Researcher: This site poses a mixed chemical problem: a helical face of oily side chains, bordered by charges, lies beside a strand whose backbone can form hydrogen bonds. It belongs to a putative bacterial pterin-4-alpha-carbinolamine dehydratase, and the binder is a nanobody, numbered sequentially rather than by an antibody scheme.

The target sequence is: MPTILTQADIQQVLGELKGWAWERDALEKTYRFGSFREAMSFMVRAAFEAEALNHHPEWANVYDRVTVRLATHDAGGKVTAKDVELARRFEKISWVG

The starting nanobody is: EVQLVESGGGLVQPGGSLRLSCAASGSISGINVMAWYRQAPGKGRELVAGIANIGIALYADSVKGRFTISRDNAKNTLYLQMNSLRPEDTAVYYCAFFNLNTRGKPLKFYWGQGTLVTVSS

Computed backbone of the complex, before any changes:
């Protein structure tokens, strides 16, 4: 069972991950792009990072927005280090309006 | 299960052209993105171009205007037309098929074996 992050761990991580929040036991962010094409480009690049980590996001795309929810299923649906790493990789993806 | 087989790689001089193909066998039900990735010696694998089922194509900045991704849905085949090739395009090129709609399920990538493209004088 992966190690679940404590509230203190998560608060420290949220200081780093701008625009992310801890909601209902998961890390969440809504990305806003200048177009649907940019939102799709982000999702394709982000899917590669998720595959490289073997760790999946829950996400939804509505036009120029992508809502991402990260939690670890085999840790009771809570936040682990894998969720934090995937969020960091998503933040490194180039995305321009 | 989906099996992907790339073809069309080879040795070409700078300024030349190649057309890569990726043939899928098996069921592609649930696949909504088809993409080309490449890995140059000593580097990580990077996205080159992708095409979604809704017809949206995207390209890495380094290949825009030179490469064209396309698909033939009747043949379950993905193509990459590579024009104006440069030595920097030298890499093993991989096709990948996957579904962006996870609905709480893990992303599943299907990868081909890769086809080598060498751009050299």
């Amino acid at each position: 069972m992966p190690t679940i992050l404590t509230q203190a761990d998560i608060q420290q991580v949220l200081g780093e991950l701008k625009g992310w929040a801890w909601e209902r036991d998961a890390l969440e962010k809504t990305y806003r792009f200048g177009s649907f094409r940019e939102a799709m480009s982000f999702m394709v690049r982000a899917a590669f990072e998720a595959e490289a980590l073997n760790h999946h996001p829950e996400w939804a795309n509505v036009y120029d927005r992508v809502t991402v929810r990260l939690a670890t299923h085999d840790a009771g649906g809570k936040v682990t280090a894998k969720d934090v790493e995937l969020a960091r990789r998503f933040e490194k993806i180039s995305w321009v309006g | 299960e989906v099996q992907l087989v790339e073809s069309g790689g080879g040795l070409v001089q700078p300024g030349g052209s190649l057309r890569l193909s990726c043939a899928a066998s098996g069921s592609i039900s649930g696949i909504n993105v088809m993409a080309w990735y490449r890995q140059a010696p000593g580097k990580g694998r990077e996205l080159v171009a992708g095409i979604a089922n809704i017809g949206i194509a995207l390209y890495a900045d380094s290949v825009k205007g030179r490469f064209t991704i396309s698909r033939d849905n009747a043949k379950n085949t993905l193509y990459l037309q590579m024009n104006s090739l440069r030595p920097e395009d030298t890499a093993v090129y991989y096709c990948a098929f996957f579904n962006l709609n996870t609905r709480g399920k893990p992303l599943k990538f299907y990868w081909g074996q890769g086809t080598l493209v060498t751009v050299s004088s």

Modeller: All structures and outcomes here come from computation, and none from measurement. At the start, the nanobody's CDR2 meets target Phe36, Arg37, Ser41 and Val44, while framework Tyr37, Arg45 and Trp111 gather around target Phe48. CDR3 reaches both the helix and the strand at target Trp59.

Researcher: Taking that as the working design, what does p.Val33Lys/p.Leu100His/p.Gly104Leu do?

Modeller: Predicted affinity falls. Binder Val33 originally rests on target Val44, and binder Leu100 lies among target Met40, Met43, Val44 and Trp59. The mutant cannot be placed reliably. Polar groups may suit that oily patch poorly, but no single substitution can be blamed.

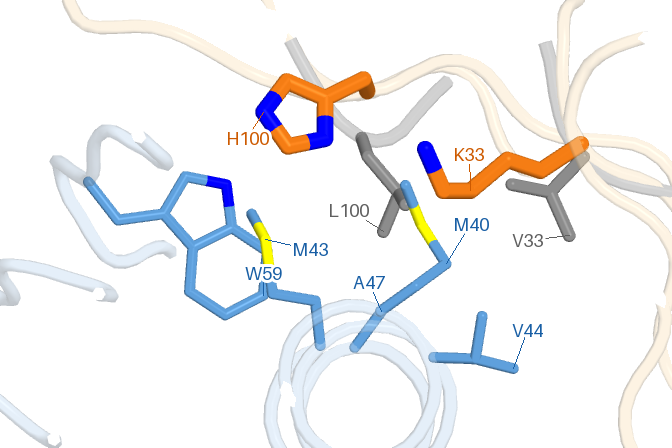
Substitutions p.Val33Lys/p.Leu100His are overlaid on the earlier pose near target Met40, Val44 and Trp59, with old side chains gray, new ones orange and target residues blue. Only one of the repeated predictions is pictured each time, with dashes for its possible hydrogen bonds; the text counts only contacts that most of the models share.

Researcher: And p.Leu58Asp, in CDR2?

Modeller: Predicted affinity rises, so this becomes the working design. Leucine lies against target Ser41 and Val44, whereas aspartate, in a shifted pose, just grazes target Arg45 and Phe48. Attraction to the arginine may help, though contacts also rearrange elsewhere.

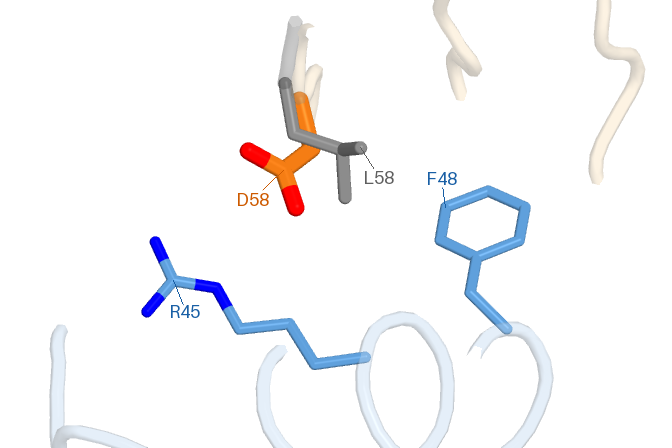
Substitution p.Leu58Asp is shown beside target Arg45 and Phe48, with the old binder overlaid on the new pose.

Researcher: What about p.Ala52Thr/p.Ala57Thr/p.Phe109Val?

Modeller: The predicted effect is strongly negative. The CDR2 alanines have little or no target contact, while CDR3 Phe109 leans on target Glu51. Without a dependable pose for the mutant, the cause stays open.

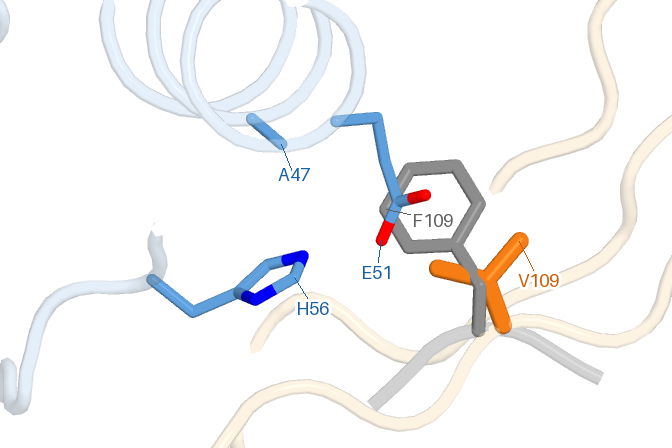
Substitution p.Phe109Val appears with target Ala47, Glu51 and His56.

Researcher: How does p.Val33Leu/p.Gly50Leu/p.Leu100Ile fare?

Modeller: It is expected to be a much weaker binder. All three binder positions face the helix, collectively meeting target Met40, Met43, Val44 and Phe48. The new geometry is uncertain, but since the replacements are all hydrophobic, bulk or shape may be the trouble.

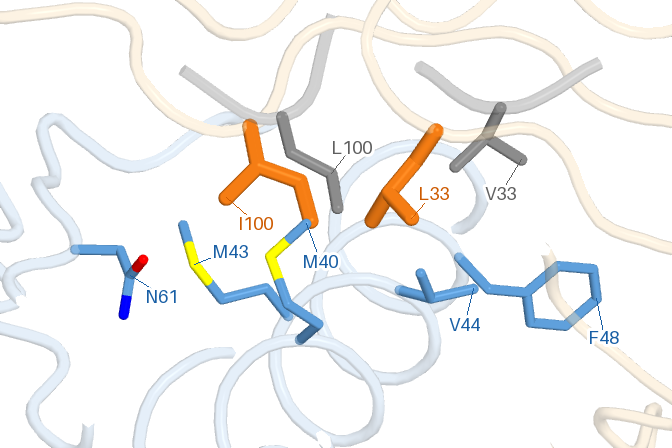
Substitutions p.Val33Leu/p.Leu100Ile appear with target Met40, Met43, Val44 and Phe48.

Researcher: What happens with p.Thr102Lys alone?

Modeller: Predicted affinity falls sharply. CDR3 Thr102 only brushes target Trp59, yet the mutant has no trustworthy placement. Perhaps the loop cannot accommodate a long, charged side chain so near the strand.

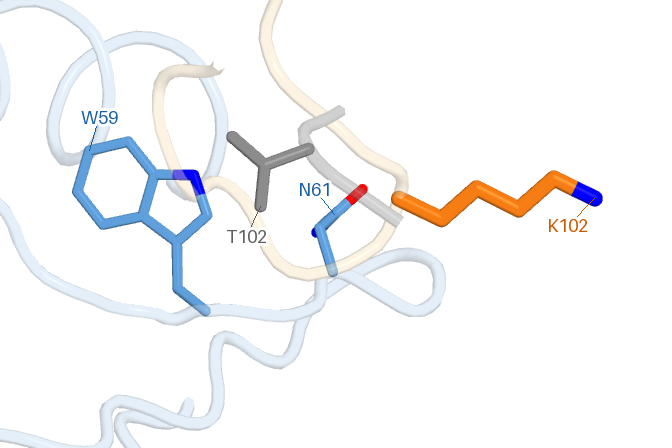
Substitution p.Thr102Lys is overlaid on the earlier pose near target Trp59 and Asn61.

Researcher: And p.Gly104Leu by itself?

Modeller: It is predicted to be highly deleterious. CDR3 Gly104 skims target Glu58 and Trp59, and the leucine's contacts are unresolved. Glycine permits backbone turns that other residues resist, so leucine may distort or crowd the loop.

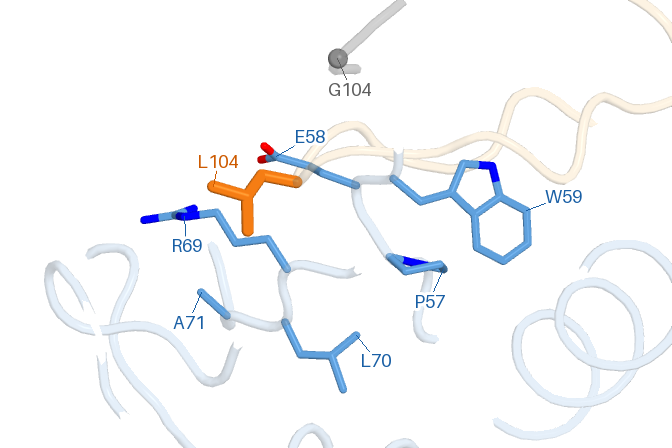
Substitution p.Gly104Leu is overlaid on the earlier pose near target Pro57, Glu58 and Trp59.

Researcher: What does p.Thr102Ser/p.Leu107Pro give?

Modeller: A large fall in predicted affinity. CDR3 Leu107 spans target Ala47, His56 and Trp59, and no convincing complex emerges for the mutant. Proline could sacrifice that packing and restrict the backbone, although the serine may contribute too.

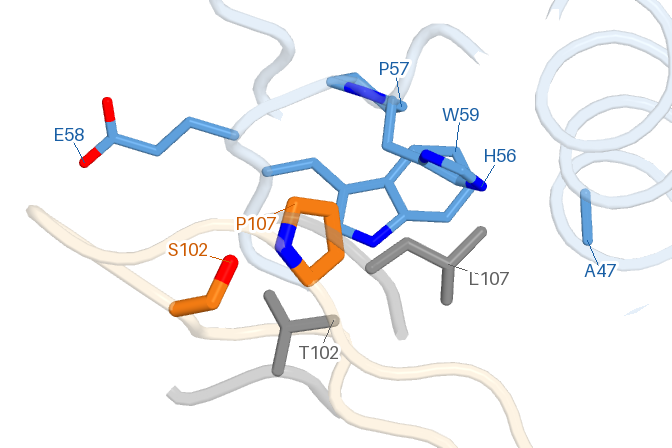
Substitutions p.Thr102Ser/p.Leu107Pro appear with target Ala47, His56 and Trp59.

Researcher: How about p.Ala52Ile/p.Gly104Asn?

Modeller: The predicted effect is negative. Binder Ile52 settles against target Met40 and Val44, where alanine scarcely reaches the valine, but binder Asn104 loses glycine's faint contact with the strand. The pose moves, taking binder Val33 and Leu47 off target Phe48 as other contacts form. Added local packing need not improve the whole interface.

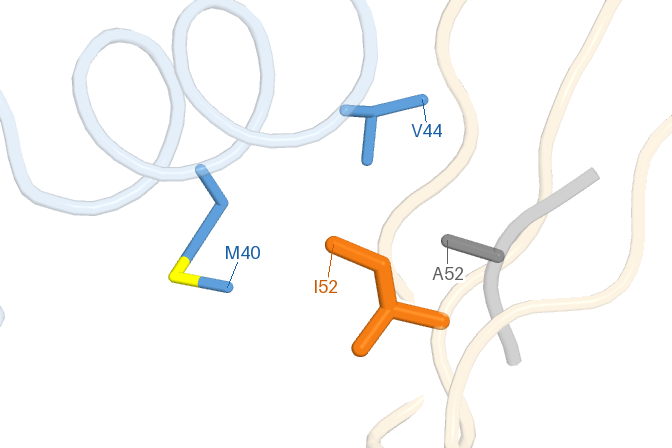
Substitution p.Ala52Ile is drawn with target Met40 and Val44.

Researcher: And p.Ile31Leu/p.Ala57Thr/p.Lys108Arg?

Modeller: This mutant is expected to be a stronger binder, and all three substitutions join Asp58 in the working design. CDR1 residue 31 keeps its contacts with target Phe36 and Met40, while binder positions 57 and 108 have no stable partner before or after. Elsewhere, binder Leu107 gains target Pro57 and binder Phe109 gains target Ala47, so the benefit may be indirect.

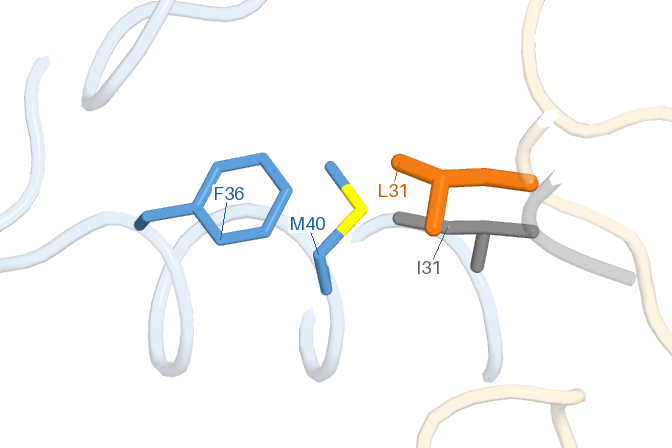
Substitution p.Ile31Leu is drawn with target Phe36 and Met40.

Researcher: What does p.Gly50Phe do?

Modeller: Predicted affinity falls. This CDR2 glycine hardly reaches target Phe48, while the new ring presses on target Met40, Ser41 and Val44. The nanobody shifts, its Tyr37 and Arg45 replacing its Ala35 and Leu47 against target Phe48. The ring may wedge it into a less favorable position.

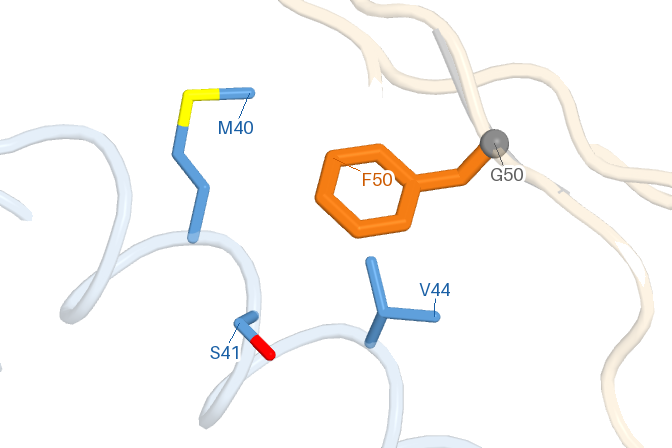
Substitution p.Gly50Phe is shown near target Met40, Ser41 and Val44, with the old binder overlaid on the new pose.

Researcher: What about p.Ile56Ser/p.Phe109Asn?

Modeller: The pair is predicted to be strongly deleterious. Binder Ile56 covers target Met40 and Ser41, and binder Phe109 covers target Ala47, Phe48 and Glu51. Smaller polar residues plausibly give up packing in both places, though the mutant's arrangement is too uncertain to confirm it.

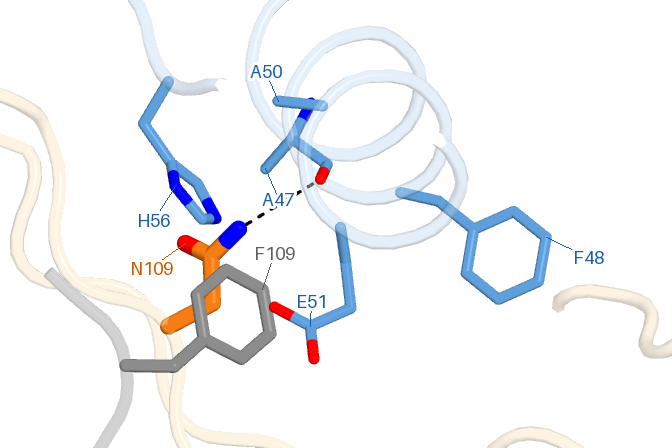
Substitution p.Phe109Asn appears with target Ala47, Phe48 and Glu51.

Researcher: And p.Asp58Val/p.Phe109Asn?

Modeller: Predicted affinity falls steeply. In the working design, Asp58 now forms a salt bridge with target Arg45. Valine touches that arginine and target Phe48 but cannot pair with the charge. Binder Asn109 retains only target Glu51, and hydrogen bonds to target Trp59 rearrange. Either substitution could be responsible.

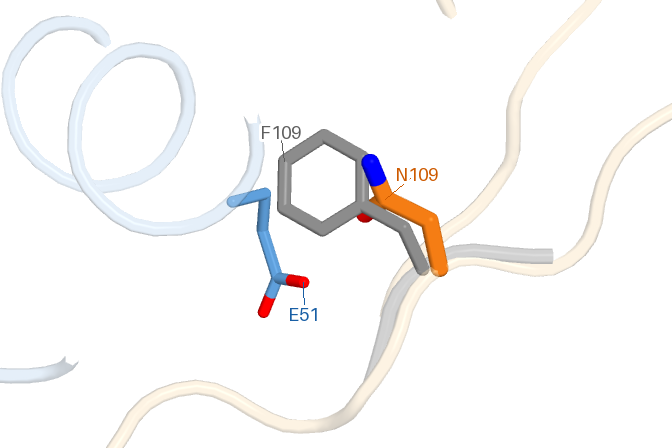
Substitution p.Phe109Asn is shown beside target Glu51, with the old binder overlaid on the new pose.

Researcher: How does p.Leu100Arg/p.Phe109Val fare?

Modeller: The predicted effect is strongly positive, and both substitutions enter the working design. Binder Leu100 contacts target Met43 and Val44 and makes a backbone hydrogen bond to target Trp59. In the shifted pose, Arg100 lies against target Phe36 and Met43 and hydrogen-bonds to target Asn61, including backbone to backbone. Binder Val109 keeps target Glu51 but lets go of target Ala47 and Phe48. Arginine's long hydrocarbon stem and polar tip may suit this boundary between helix and strand, although this mutant alone cannot apportion the credit.

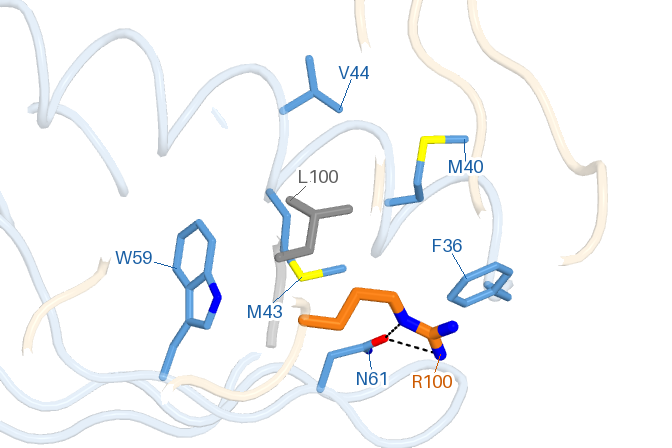
Substitution p.Leu100Arg appears with target Phe36, Met43, Trp59 and Asn61.

Researcher: What follows from p.Thr57Trp/p.Pro106Asn?

Modeller: A much weaker binder is expected. Binder residue 57 keeps its backbone hydrogen bond to target Arg37. CDR3 Pro106 rests on target His73, whereas asparagine only skims target His56, Pro57 and Glu58. Losing proline's packing and rigidity may matter, but so may the tryptophan's bulk.

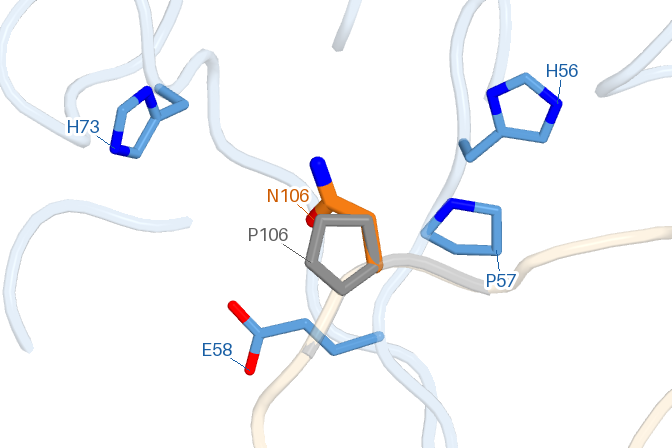
Substitution p.Pro106Asn is drawn with target His56, Pro57, Glu58 and His73.

Researcher: And p.Ala52Leu/p.Asp58Ser/p.Tyr59Phe, all in CDR2?

Modeller: Predicted affinity falls a long way. Binder Asp58 hydrogen-bonds to target Ser41 and pairs with target Arg45, while serine keeps only a glancing contact with the former. Binder Leu52 adds target Met40 to its position's contact with target Phe36, and binder residue 59 loses its faint touch on target Arg45. The missing polar bonds are a plausible cause, though not an isolated one.

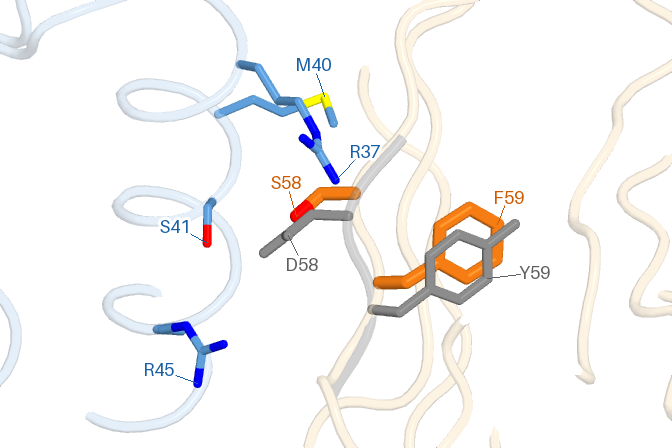
Substitutions p.Asp58Ser/p.Tyr59Phe appear with target Arg37, Met40, Ser41 and Arg45.

Researcher: What does p.Arg100Ile do on its own?

Modeller: It is predicted to be very deleterious. Isoleucine still touches target Met43 and Asn61, but loses target Phe36 and exchanges the hydrogen bonds to Asn61 for a backbone bond to target Trp59. Binder Phe98 and Asn99 also lose their contacts with that tryptophan. This isolates arginine's value in this background, suggesting that its reach and polar bonding help organize CDR3.

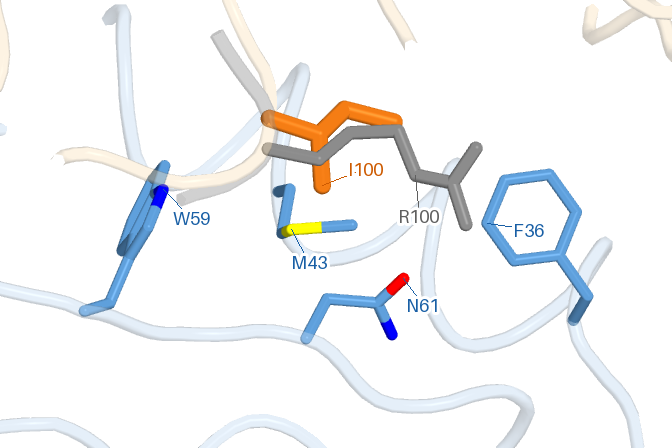
Substitution p.Arg100Ile is drawn with target Phe36, Met43, Trp59 and Asn61.

Researcher: How about p.Ile51Asn/p.Ala52Leu/p.Pro106Ala?

Modeller: The predicted effect is large and negative. Beforehand, binder Ile51 grazes target Met40, binder Ala52 meets target Phe36, and binder Pro106 meets target His73. The mutant has no credible pose, so a disturbed CDR2 and lost proline packing both remain conjectures.

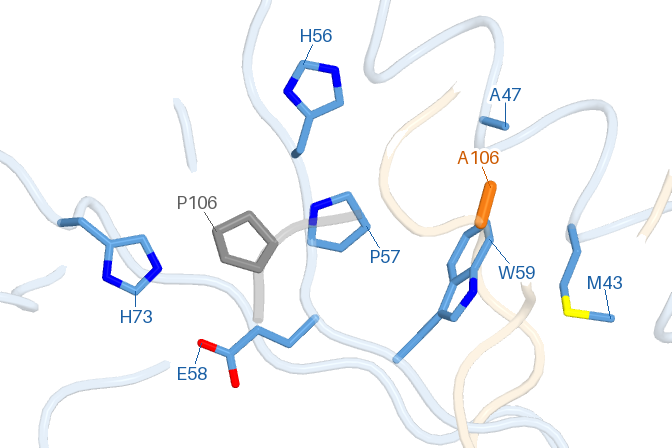
Substitution p.Pro106Ala is overlaid on the earlier pose near target His56, Pro57 and His73.

Researcher: And p.Gly50Thr/p.Asn101Leu/p.Thr102His?

Modeller: It is expected to bind far more weakly. Binder Thr102 nestles against target Trp59 and hydrogen-bonds to its backbone, binder Asn101 touches target Ala60, and binder Gly50 just reaches target Met40. The new contacts cannot be modelled with confidence. Disrupted pairing along the strand is one possibility, and crowding at the helix is another.

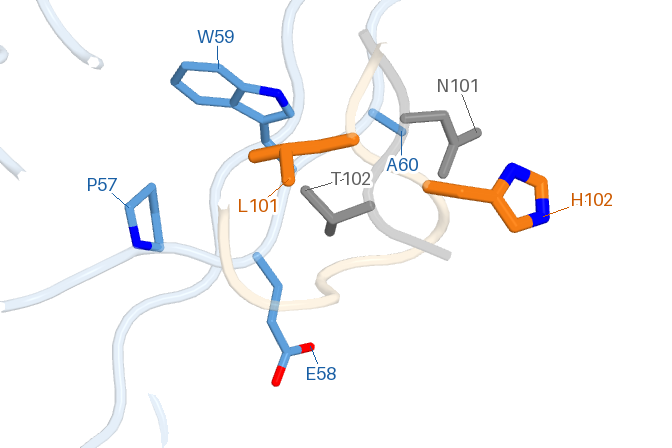
Substitutions p.Asn101Leu/p.Thr102His are overlaid on the earlier pose near target Glu58, Trp59 and Ala60.

Researcher: Which design comes out best overall?

Modeller: The one carrying p.Ile31Leu/p.Ala57Thr/p.Leu58Asp/p.Leu100Arg/p.Lys108Arg/p.Phe109Val. It has a confidently modelled interface and is expected to be a much stronger binder than the start.

Its sequence is: EVQLVESGGGLVQPGGSLRLSCAASGSISGLNVMAWYRQAPGKGRELVAGIANIGITDYADSVKGRFTISRDNAKNTLYLQMNSLRPEDTAVYYCAFFNRNTRGKPLRVYWGQGTLVTVSS

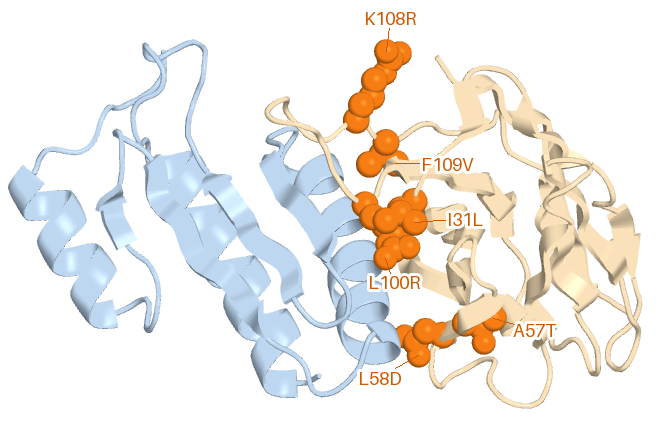
The whole final complex shows the target in pale blue and the binder in pale orange, with side chains that differ from the start as orange spheres.

Researcher: So what does this target want from a binder?

Modeller: The predictions favor hydrophobic cover over the helix, with polar partners at its edges. Binder Ala52, Ile54 and Ile56 surround target Phe36, binder Phe98 spans target Met43, Val44, Ala47 and Trp59, and framework Tyr37 and Leu47 cover target Phe48 and Val44. At the edges, an aspartate at binder position 58 engages target Ser41 and Arg45, while binder Val109 and Trp111 meet target Glu51.

Along the strand, they favor a CDR3 that combines packing with backbone hydrogen bonds: a long arginine at 100 for target Asn61, a compact threonine at 102 for target Trp59, and a leucine at 107 for target Pro57 in the adjoining loop.

They disfavor bulky replacements for binder Gly50 and Gly104, lysine at 102 and isoleucine at 100. Mutants that give up binder Asp58, Pro106 or Leu107 also have much lower predicted affinity, so those residues seem worth keeping, although that evidence comes only from combined substitutions.